# Nanobody substitutions against a Campylobacter DUF4406 protein

The target is a DUF4406 domain-containing protein from Campylobacter, possibly just one domain of it: MRIYIATPYEAILRNGYTTLRVKSEATLGISRARALFSSSCELFSPVLEWGSRHKDMPRVEVMKLCFKALDSCDLLFIPTLLHTTDSKGIYDEWVRAKANGKMILFESAKVASLFESKLVCDEL

The starting binder is a 115-residue nanobody (VHH): EVQLVESGGGLVQAGESLRLSCAASGSISSMSSWGWYRQPPGKQREGVAAIFPKGFTWYAESVKGRFAISKANAKNTVYLQMNSLRPEDTAVYYCKVYDNSNSYWGQGTQVTVSS

The two are predicted to dock like this:
Amino acid sequence: MRIYIATPYEAILRNGYTTLRVKSEATLGISRARALFSSSCELFSPVLEWGSRHKDMPRVEVMKLCFKALDSCDLLFIPTLLHTTDSKGIYDEWVRAKANGKMILFESAKVASLFESKLVCDEL
Amino acid sequence: EVQLVESGGGLVQAGESLRLSCAASGSISSMSSWGWYRQPPGKQREGVAAIFPKGFTWYAESVKGRFAISKANAKNTVYLQMNSLRPEDTAVYYCKVYDNSNSYWGQGTQVTVSS
């Protein structure tokens, strides 16, 4: 099983943190996934894999790469991390995964409820 | 080698219930994840429900509130309780296990829901 680990990037930077904090949160996200899933599961972090290599790319093109990787994974895992709830990138990944019928697991049911409430508001 | 055997499929009327079982014949780790998938007639196989270590579960939106996945660790068996069945739930249902570096599929069991 290949698992896409959604962690914040732009939301952390916009709130006054550095790329060091972005990487540490992504590393924490991997640790939480290791505690939940079999060691046979392949964990993929777009932040750890591509974060510095795509620094200069337009956000639209970065998201296209993320969506391509997400589509190739079996499950979207959303750990509860710093600024997870206000990350546009994670929200967009979640919307895409829902539309494609992909397995989605939130670490927190409360965070899942917040994402669902945002979806209802956007559809109005 | 691990073999998965599904059972409990059949023909039922809309609104009725079925319980599917999937038993493993080999050693399965406690860190394994188990899933139910289905293939409707003429459609691609789709995920239905999954159970992960520490009891986390996932359900497809189309089955939320109607289906329940559970695991009997002592029996190496996973169950799918299917309530309020609809004609669109008609499919071949497959069990899958992700264990260590391997994944295993069952042979499938037919569920047919008549209106």

## The site

Numbering runs sequentially along each chain and follows no antibody scheme. All structures and binding outcomes here are computational estimates, and none has been measured.

The target offers a hydrophobic patch formed by L36, F37, L75 and the M103–L105 strand, near its N-terminal M1 and a serine loop, S38–S40. At the start, the nanobody's CDR2 covers the patch with F52, P53, K54, F56 and W58. In its CDR3, Y98 meets target M1 and the backbone of N100 hydrogen-bonds to the serine loop.

Each variant adds substitutions to the working design, the best nanobody so far, and is compared with it.

## CDR2 and the loops on either side

Variant 1 changes P to L at position 53 and W to I at position 58, and is inferior by the score. The proline lay against target L36 and the tryptophan across M103 and I104. The variant cannot be placed reliably, so lost loop rigidity and lost aromatic surface are both possible causes.

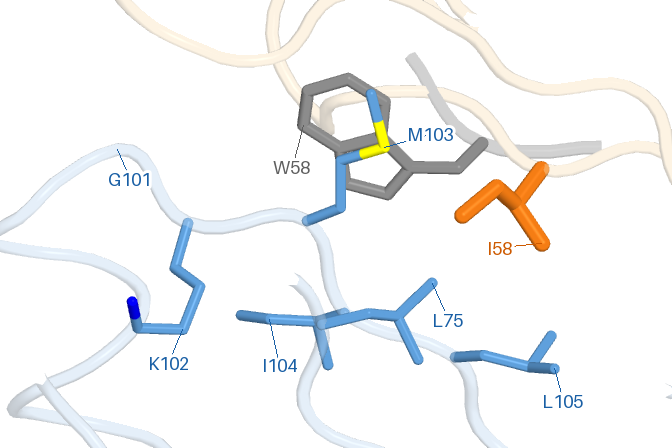
W to I at 58 beside target M103–L105, with the old side chain gray, the new one orange and target residues blue. Here and below, any dashes link polar atoms that lie close in one sampled model; the text follows the consensus of the predictions, so the two can differ.

With S to A at position 32, variant 2 has weaker predicted binding. This CDR1 serine had no consistent contact with the target, and the new binding mode is uncertain, so the contacts leave the loss unexplained.

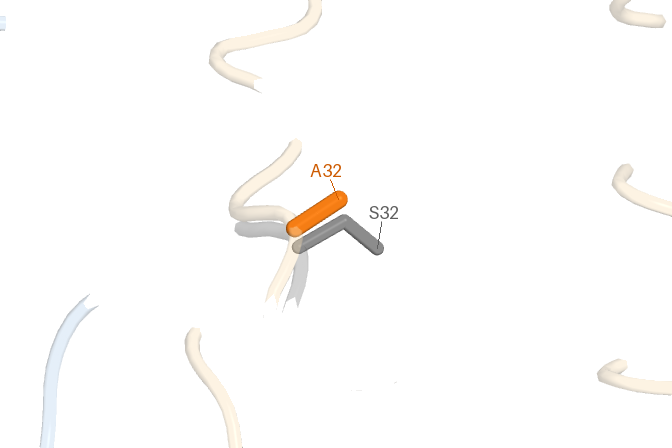
S to A at 32, with no target residue near enough to draw.

Variant 3, F to W at position 52 with D to M at position 99, is expected to be a weaker binder. Nanobody F52 sat among target F37, L75 and L105, while D99 only grazed the serine loop. An indole may fit poorly there, but no dependable complex emerges to show it.

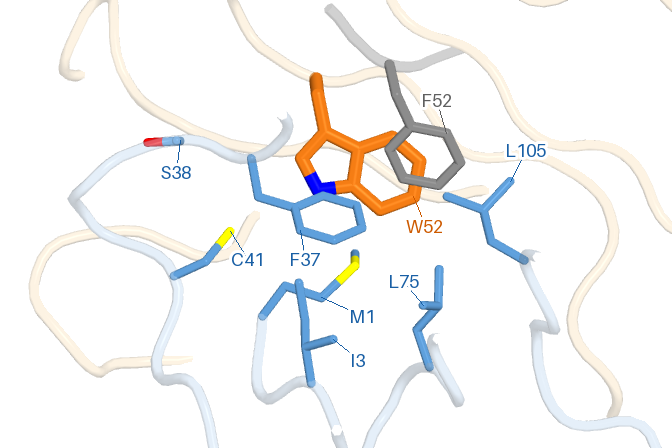
F to W at 52 among target M1, F37, L75 and L105.

Variant 4 combines T to V at position 57, D to V at position 99 and N to H at position 100. It is inferior by the score. The first two residues had marginal contacts, and the third bonded to target S38 and S40 through its backbone. Histidine could in principle do the same, but its placement is unresolved.

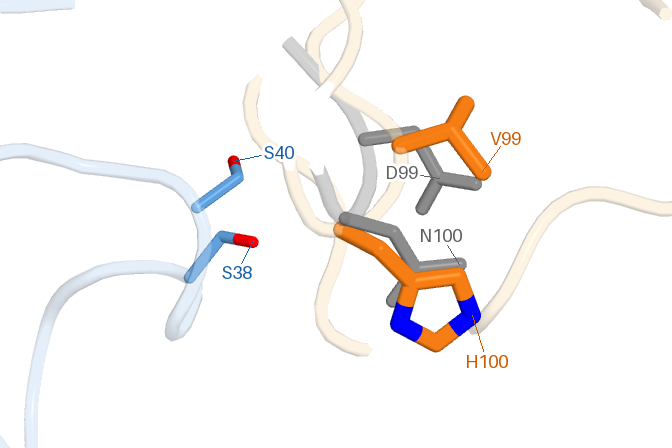
N to H at 100 and D to V at 99 near target S38 and S40, overlaid on the earlier design's pose.

Predicted binding is weaker for variant 5, S to D at position 101. The serine just brushed target S40. A charge at this edge may be unwelcome, although the model is too uncertain to say.

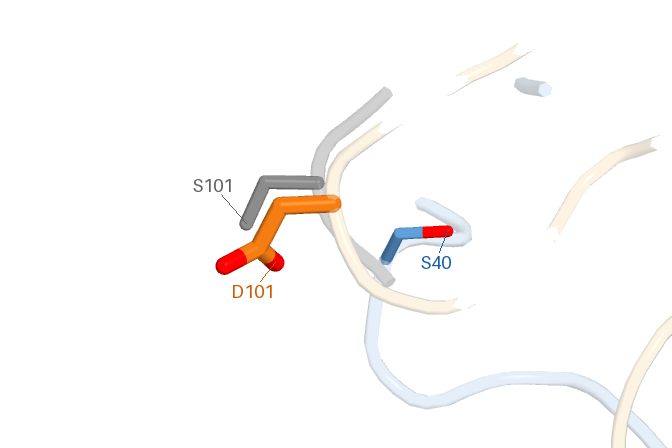
S to D at 101 next to target S40.

Variant 6 makes K to H at position 54, F to Y at position 56 and T to I at position 57, and is expected to bind more weakly. Nanobody K54 and F56 both rested on target L36, and F56 also on L105. Added polarity might suit these leucines poorly, but the variant has no settled position and the three effects cannot be separated.

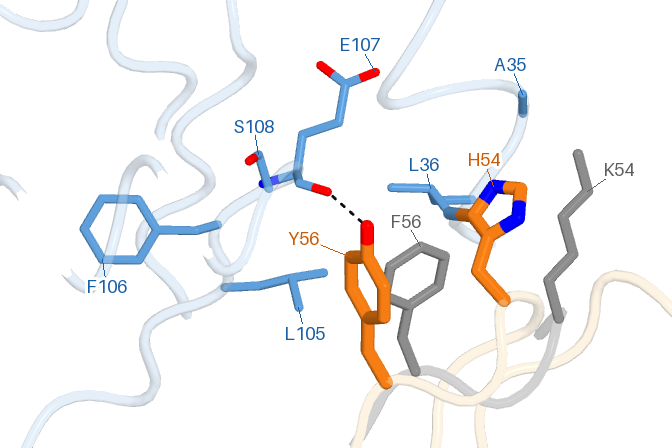
F to Y at 56 and K to H at 54 near target A35, L36 and L105.

## The target's N terminus and serine loop

Variant 7, S to T at position 33, is far superior by the score and becomes the working design. Serine only skimmed target M1 and F37, whereas threonine sits firmly against M1. Nanobody F52 also gains contact with target M103, and W58 with G101. In this setting, the extra methyl group plausibly helps seat the loop against the methionine.

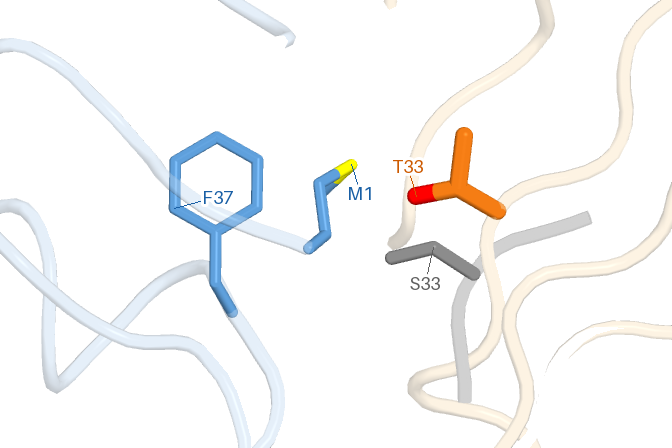
S to T at 33 beside target M1 and F37.

In variant 8, F to M at position 56 and Y to M at position 98 make predicted binding much weaker. The rings covered target L36 and L105 on one side and M1 on the other. Flexible methionines may define those surfaces less well, though no trustworthy arrangement is available to check.

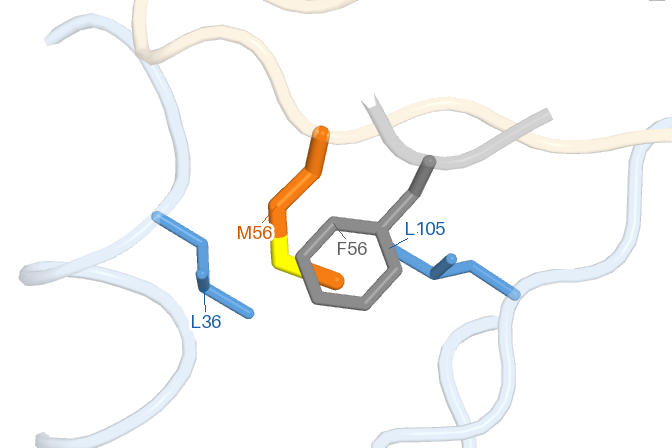
F to M at 56 near target L36 and L105.

Variant 9 pairs M to D at position 31 with Y to W at position 98. It is expected to be a stronger binder and takes over as the working design. The methionine lay against target L36, F37 and S38, while the aspartate lightly touches S38–S40. Tryptophan keeps the M1 contact and also reaches target D74, forming a hydrogen bond that suits its indole NH.

The nanobody shifts as well. Its framework Y37 meets target M103, and Q44 bonds to the backbone of target A99 and contacts target N100. Nanobody F52 leaves L75 and M103, and W58 leaves G101. The gain belongs to the two substitutions jointly.

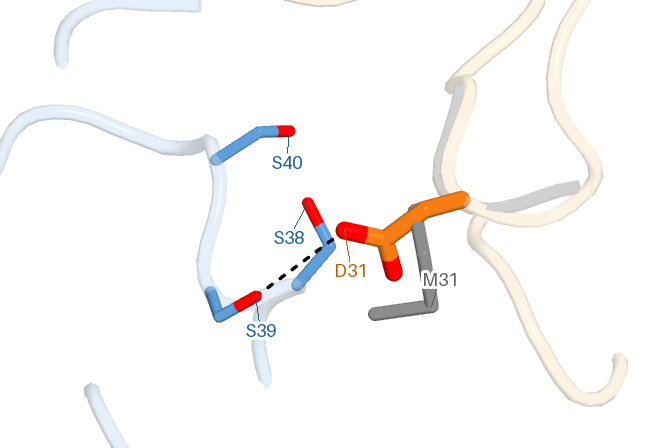
M to D at 31 by target S38–S40, with the old binder overlaid on the new pose.

Variant 10 carries F to E at position 52, P to A at position 53 and K to R at position 96, and is inferior by the score. Glutamate trades contact with target M1 and F37 for hydrogen bonds to S38, alanine loosens its contact with S38, and arginine preserves the salt bridge to D74. The new bonds probably do not repay the lost hydrophobic cover.

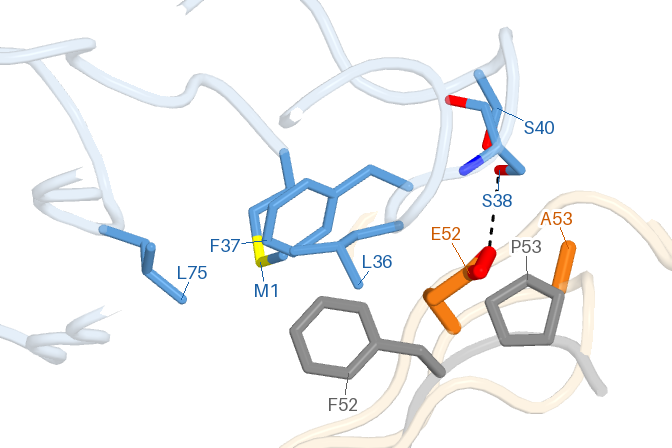
F to E at 52 and P to A at 53 near target M1, F37 and S38.

For variant 11, T to D at position 33, predicted binding is weaker. Aspartate stays against target M1 and adds hydrogen bonds to its backbone and to S38, while nanobody F52 gains C41 and F56 gains F37. These contacts do not explain the decline, although stripping water from a carboxylate can be costly.

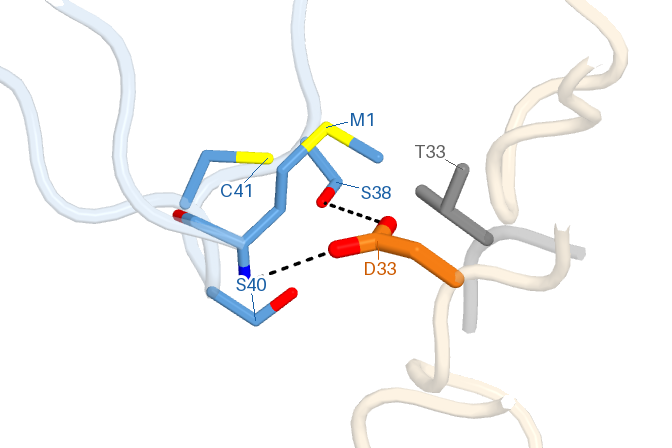
T to D at 33 among target M1, S38, S40 and C41.

Variant 12, D to E at position 31, is about level by the score and is not kept. A faint contact with the serine loop becomes a hydrogen bond from the residue's backbone to target S40. This edge seems to tolerate either acid.

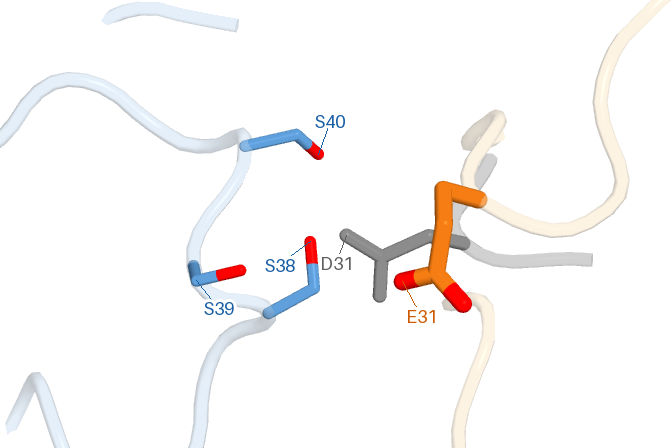
D to E at 31 alongside target S38–S40.

Variant 13 joins T to D at position 33 with D to N at position 99 and is expected to be a much weaker binder. Nanobody D33 again bonds to the M1 backbone, but Q44 loses target A99 and N100, and F56 loses L105. Neither residue at 99 holds a steady contact, so the steeper fall than in variant 11 suggests an indirect effect, perhaps on CDR3 shape.

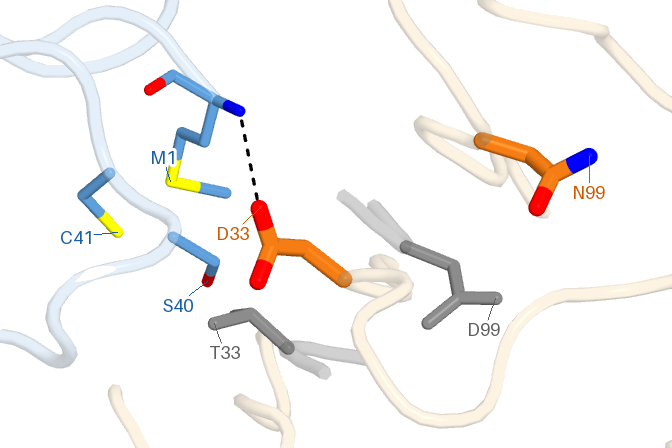
T to D at 33 and D to N at 99, with target M1, S40 and C41.

## The hydrophobic patch and its rim

Variant 14 has F to W at position 52, W to Y at position 98 and N to T at position 100. Predicted binding is much weaker. Both replaced rings touched target M1, and W98 also bonded to D74, while the asparagine only grazed S40. The aromatic exchanges are plausible causes, but the complex cannot be modelled with confidence.

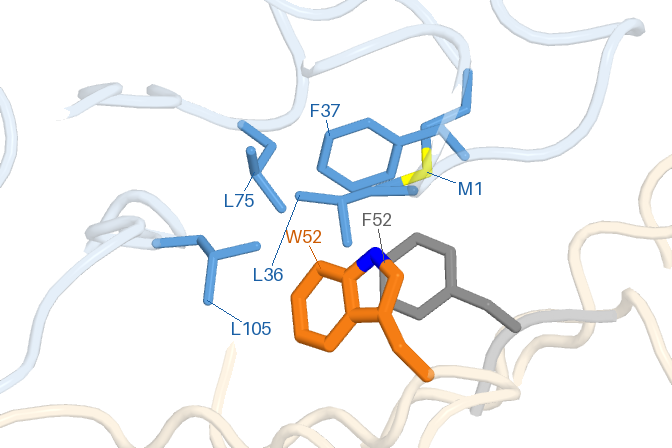
F to W at 52 near target M1, F37 and L105.

With T to I at position 33, F to M at position 52 and W to Y at position 58, variant 15 is far inferior by the score. The replaced residues covered target M1, F37 and M103–L105, and W58 bonded to the I104 backbone. Tyrosine would struggle to copy that geometry, though the variant's uncertain placement prevents assigning the loss.

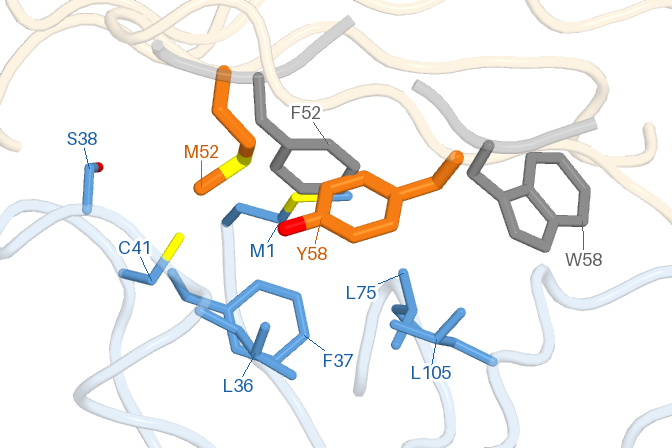
W to Y at 58 and F to M at 52 near target M1, F37 and L105.

Variant 16 makes D to E at position 31, T to S at position 33 and N to R at position 100. Predicted binding is essentially unchanged, and the working design stays. E31 bonds to target S40 through its backbone, serine loosens the M1 contact, and arginine finds no steady partner. Threonine's methyl group therefore seems dispensable in this combination.

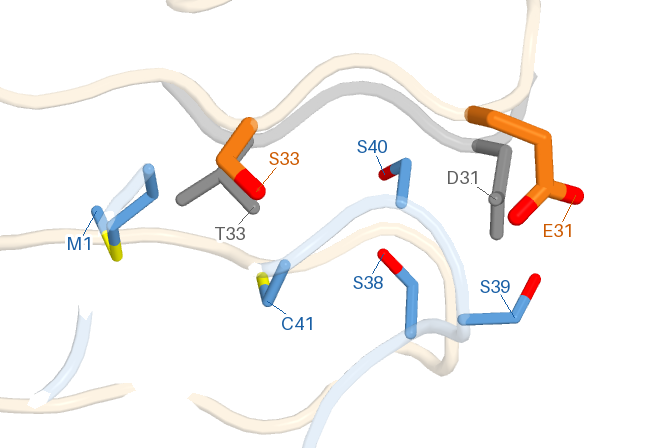
D to E at 31 and T to S at 33 near target M1 and S38–C41.

Variant 17 brings together T to D at position 33, F to L at position 56 and T to I at position 57. It is superior by the score and becomes the working design. D33 stays against target M1, leucine touches F37 as well as L105, and position 57 still has no steady contact. Nanobody K54 now lies against target F37 and bonds to the backbones of R34 and F37. Since aspartate alone was unfavorable, the gain likely depends on the CDR2 pair, which may let that loop settle closer.

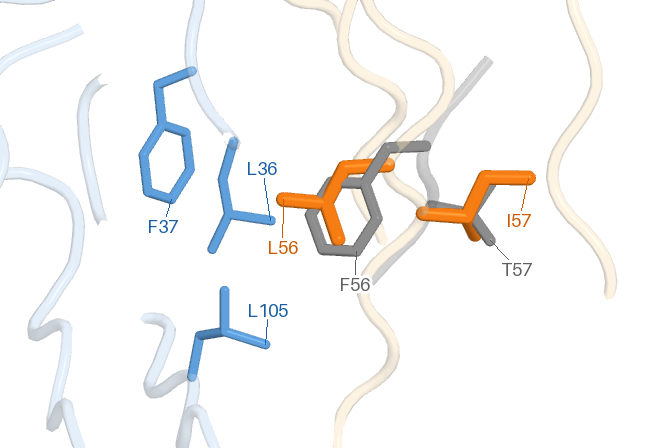
F to L at 56 and T to I at 57 near target L36, F37 and L105.

Variant 18, D to N at position 33 with G to D at position 35, is expected to be a far weaker binder. D33 contacted target M1, and the glycine just brushed M103. A charged side chain may crowd that methionine, but no reliable structure confirms this.

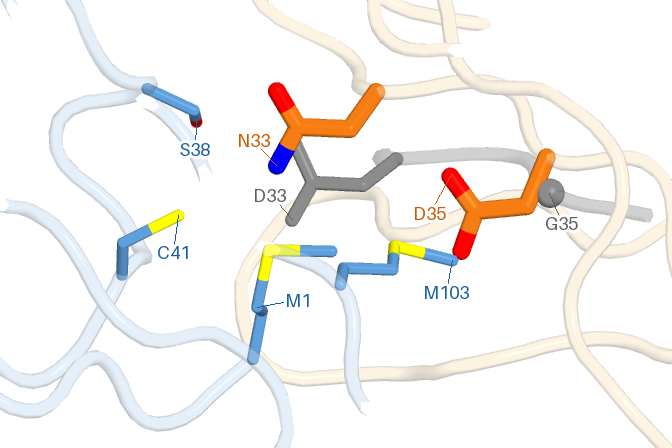
D to N at 33 and G to D at 35 near target M1 and M103.

Variant 19 combines D to N at position 33, A to L at position 50 and W to I at position 98, and predicted binding is much weaker. The small alanine fitted against target M103, where leucine may be too bulky, and isoleucine cannot reproduce tryptophan's bond to D74. With the binding mode unresolved, both explanations remain tentative.

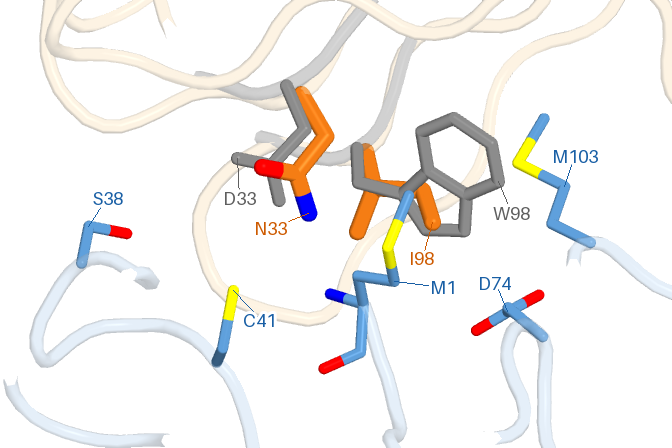
D to N at 33 and W to I at 98 near target M1, D74 and M103, overlaid on the earlier design's pose.

## The whole interface

Variant 17 is the best design overall. It has a confidently modelled interface and is far superior to the start by the score, carrying D31, D33, L56, I57 and W98.

Its sequence is: EVQLVESGGGLVQAGESLRLSCAASGSISSDSDWGWYRQPPGKQREGVAAIFPKGLIWYAESVKGRFAISKANAKNTVYLQMNSLRPEDTAVYYCKVWDNSNSYWGQGTQVTVSS

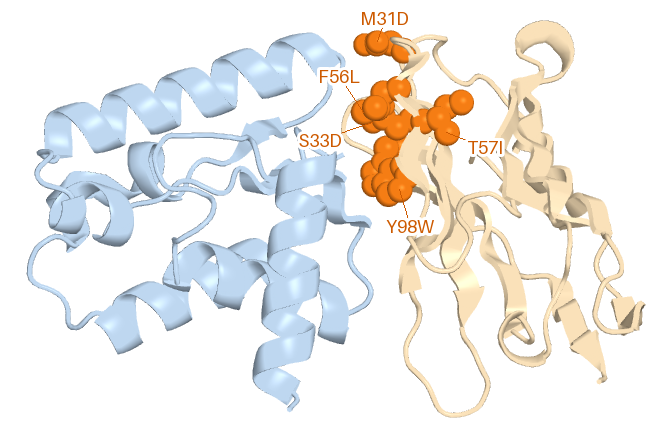
The final complex, with the target pale blue, the nanobody pale orange and side chains that differ from the start as orange spheres.

## What this target wants

The predictions favor hydrophobic cover anchored by well-placed polar bonds. Nanobody F52 covers target M1 and F37, L56 covers F37 and L105, and W58 spans M103–L105 while bonding to the I104 backbone. Y37 and the small A50 meet M103. W98 links target M1 to D74, which also pairs with the positive K96.

Around this core, nanobody K54 bonds to the backbones of target R34 and F37, while framework Q44, E46 and G47 hold target A99–G101. Position 31 accepts either acid. Position 33 depends on context: threonine is favored over serine in the starting design, and aspartate features in a gain only alongside L56 and I57.

The predictions discourage replacing the rings at 52, 58 and 98, enlarging G35 or A50, and altering D99, although this evidence comes from combined substitutions. Extra hydrogen bonds alone do not ensure stronger predicted binding, particularly when they come at the cost of hydrophobic contact.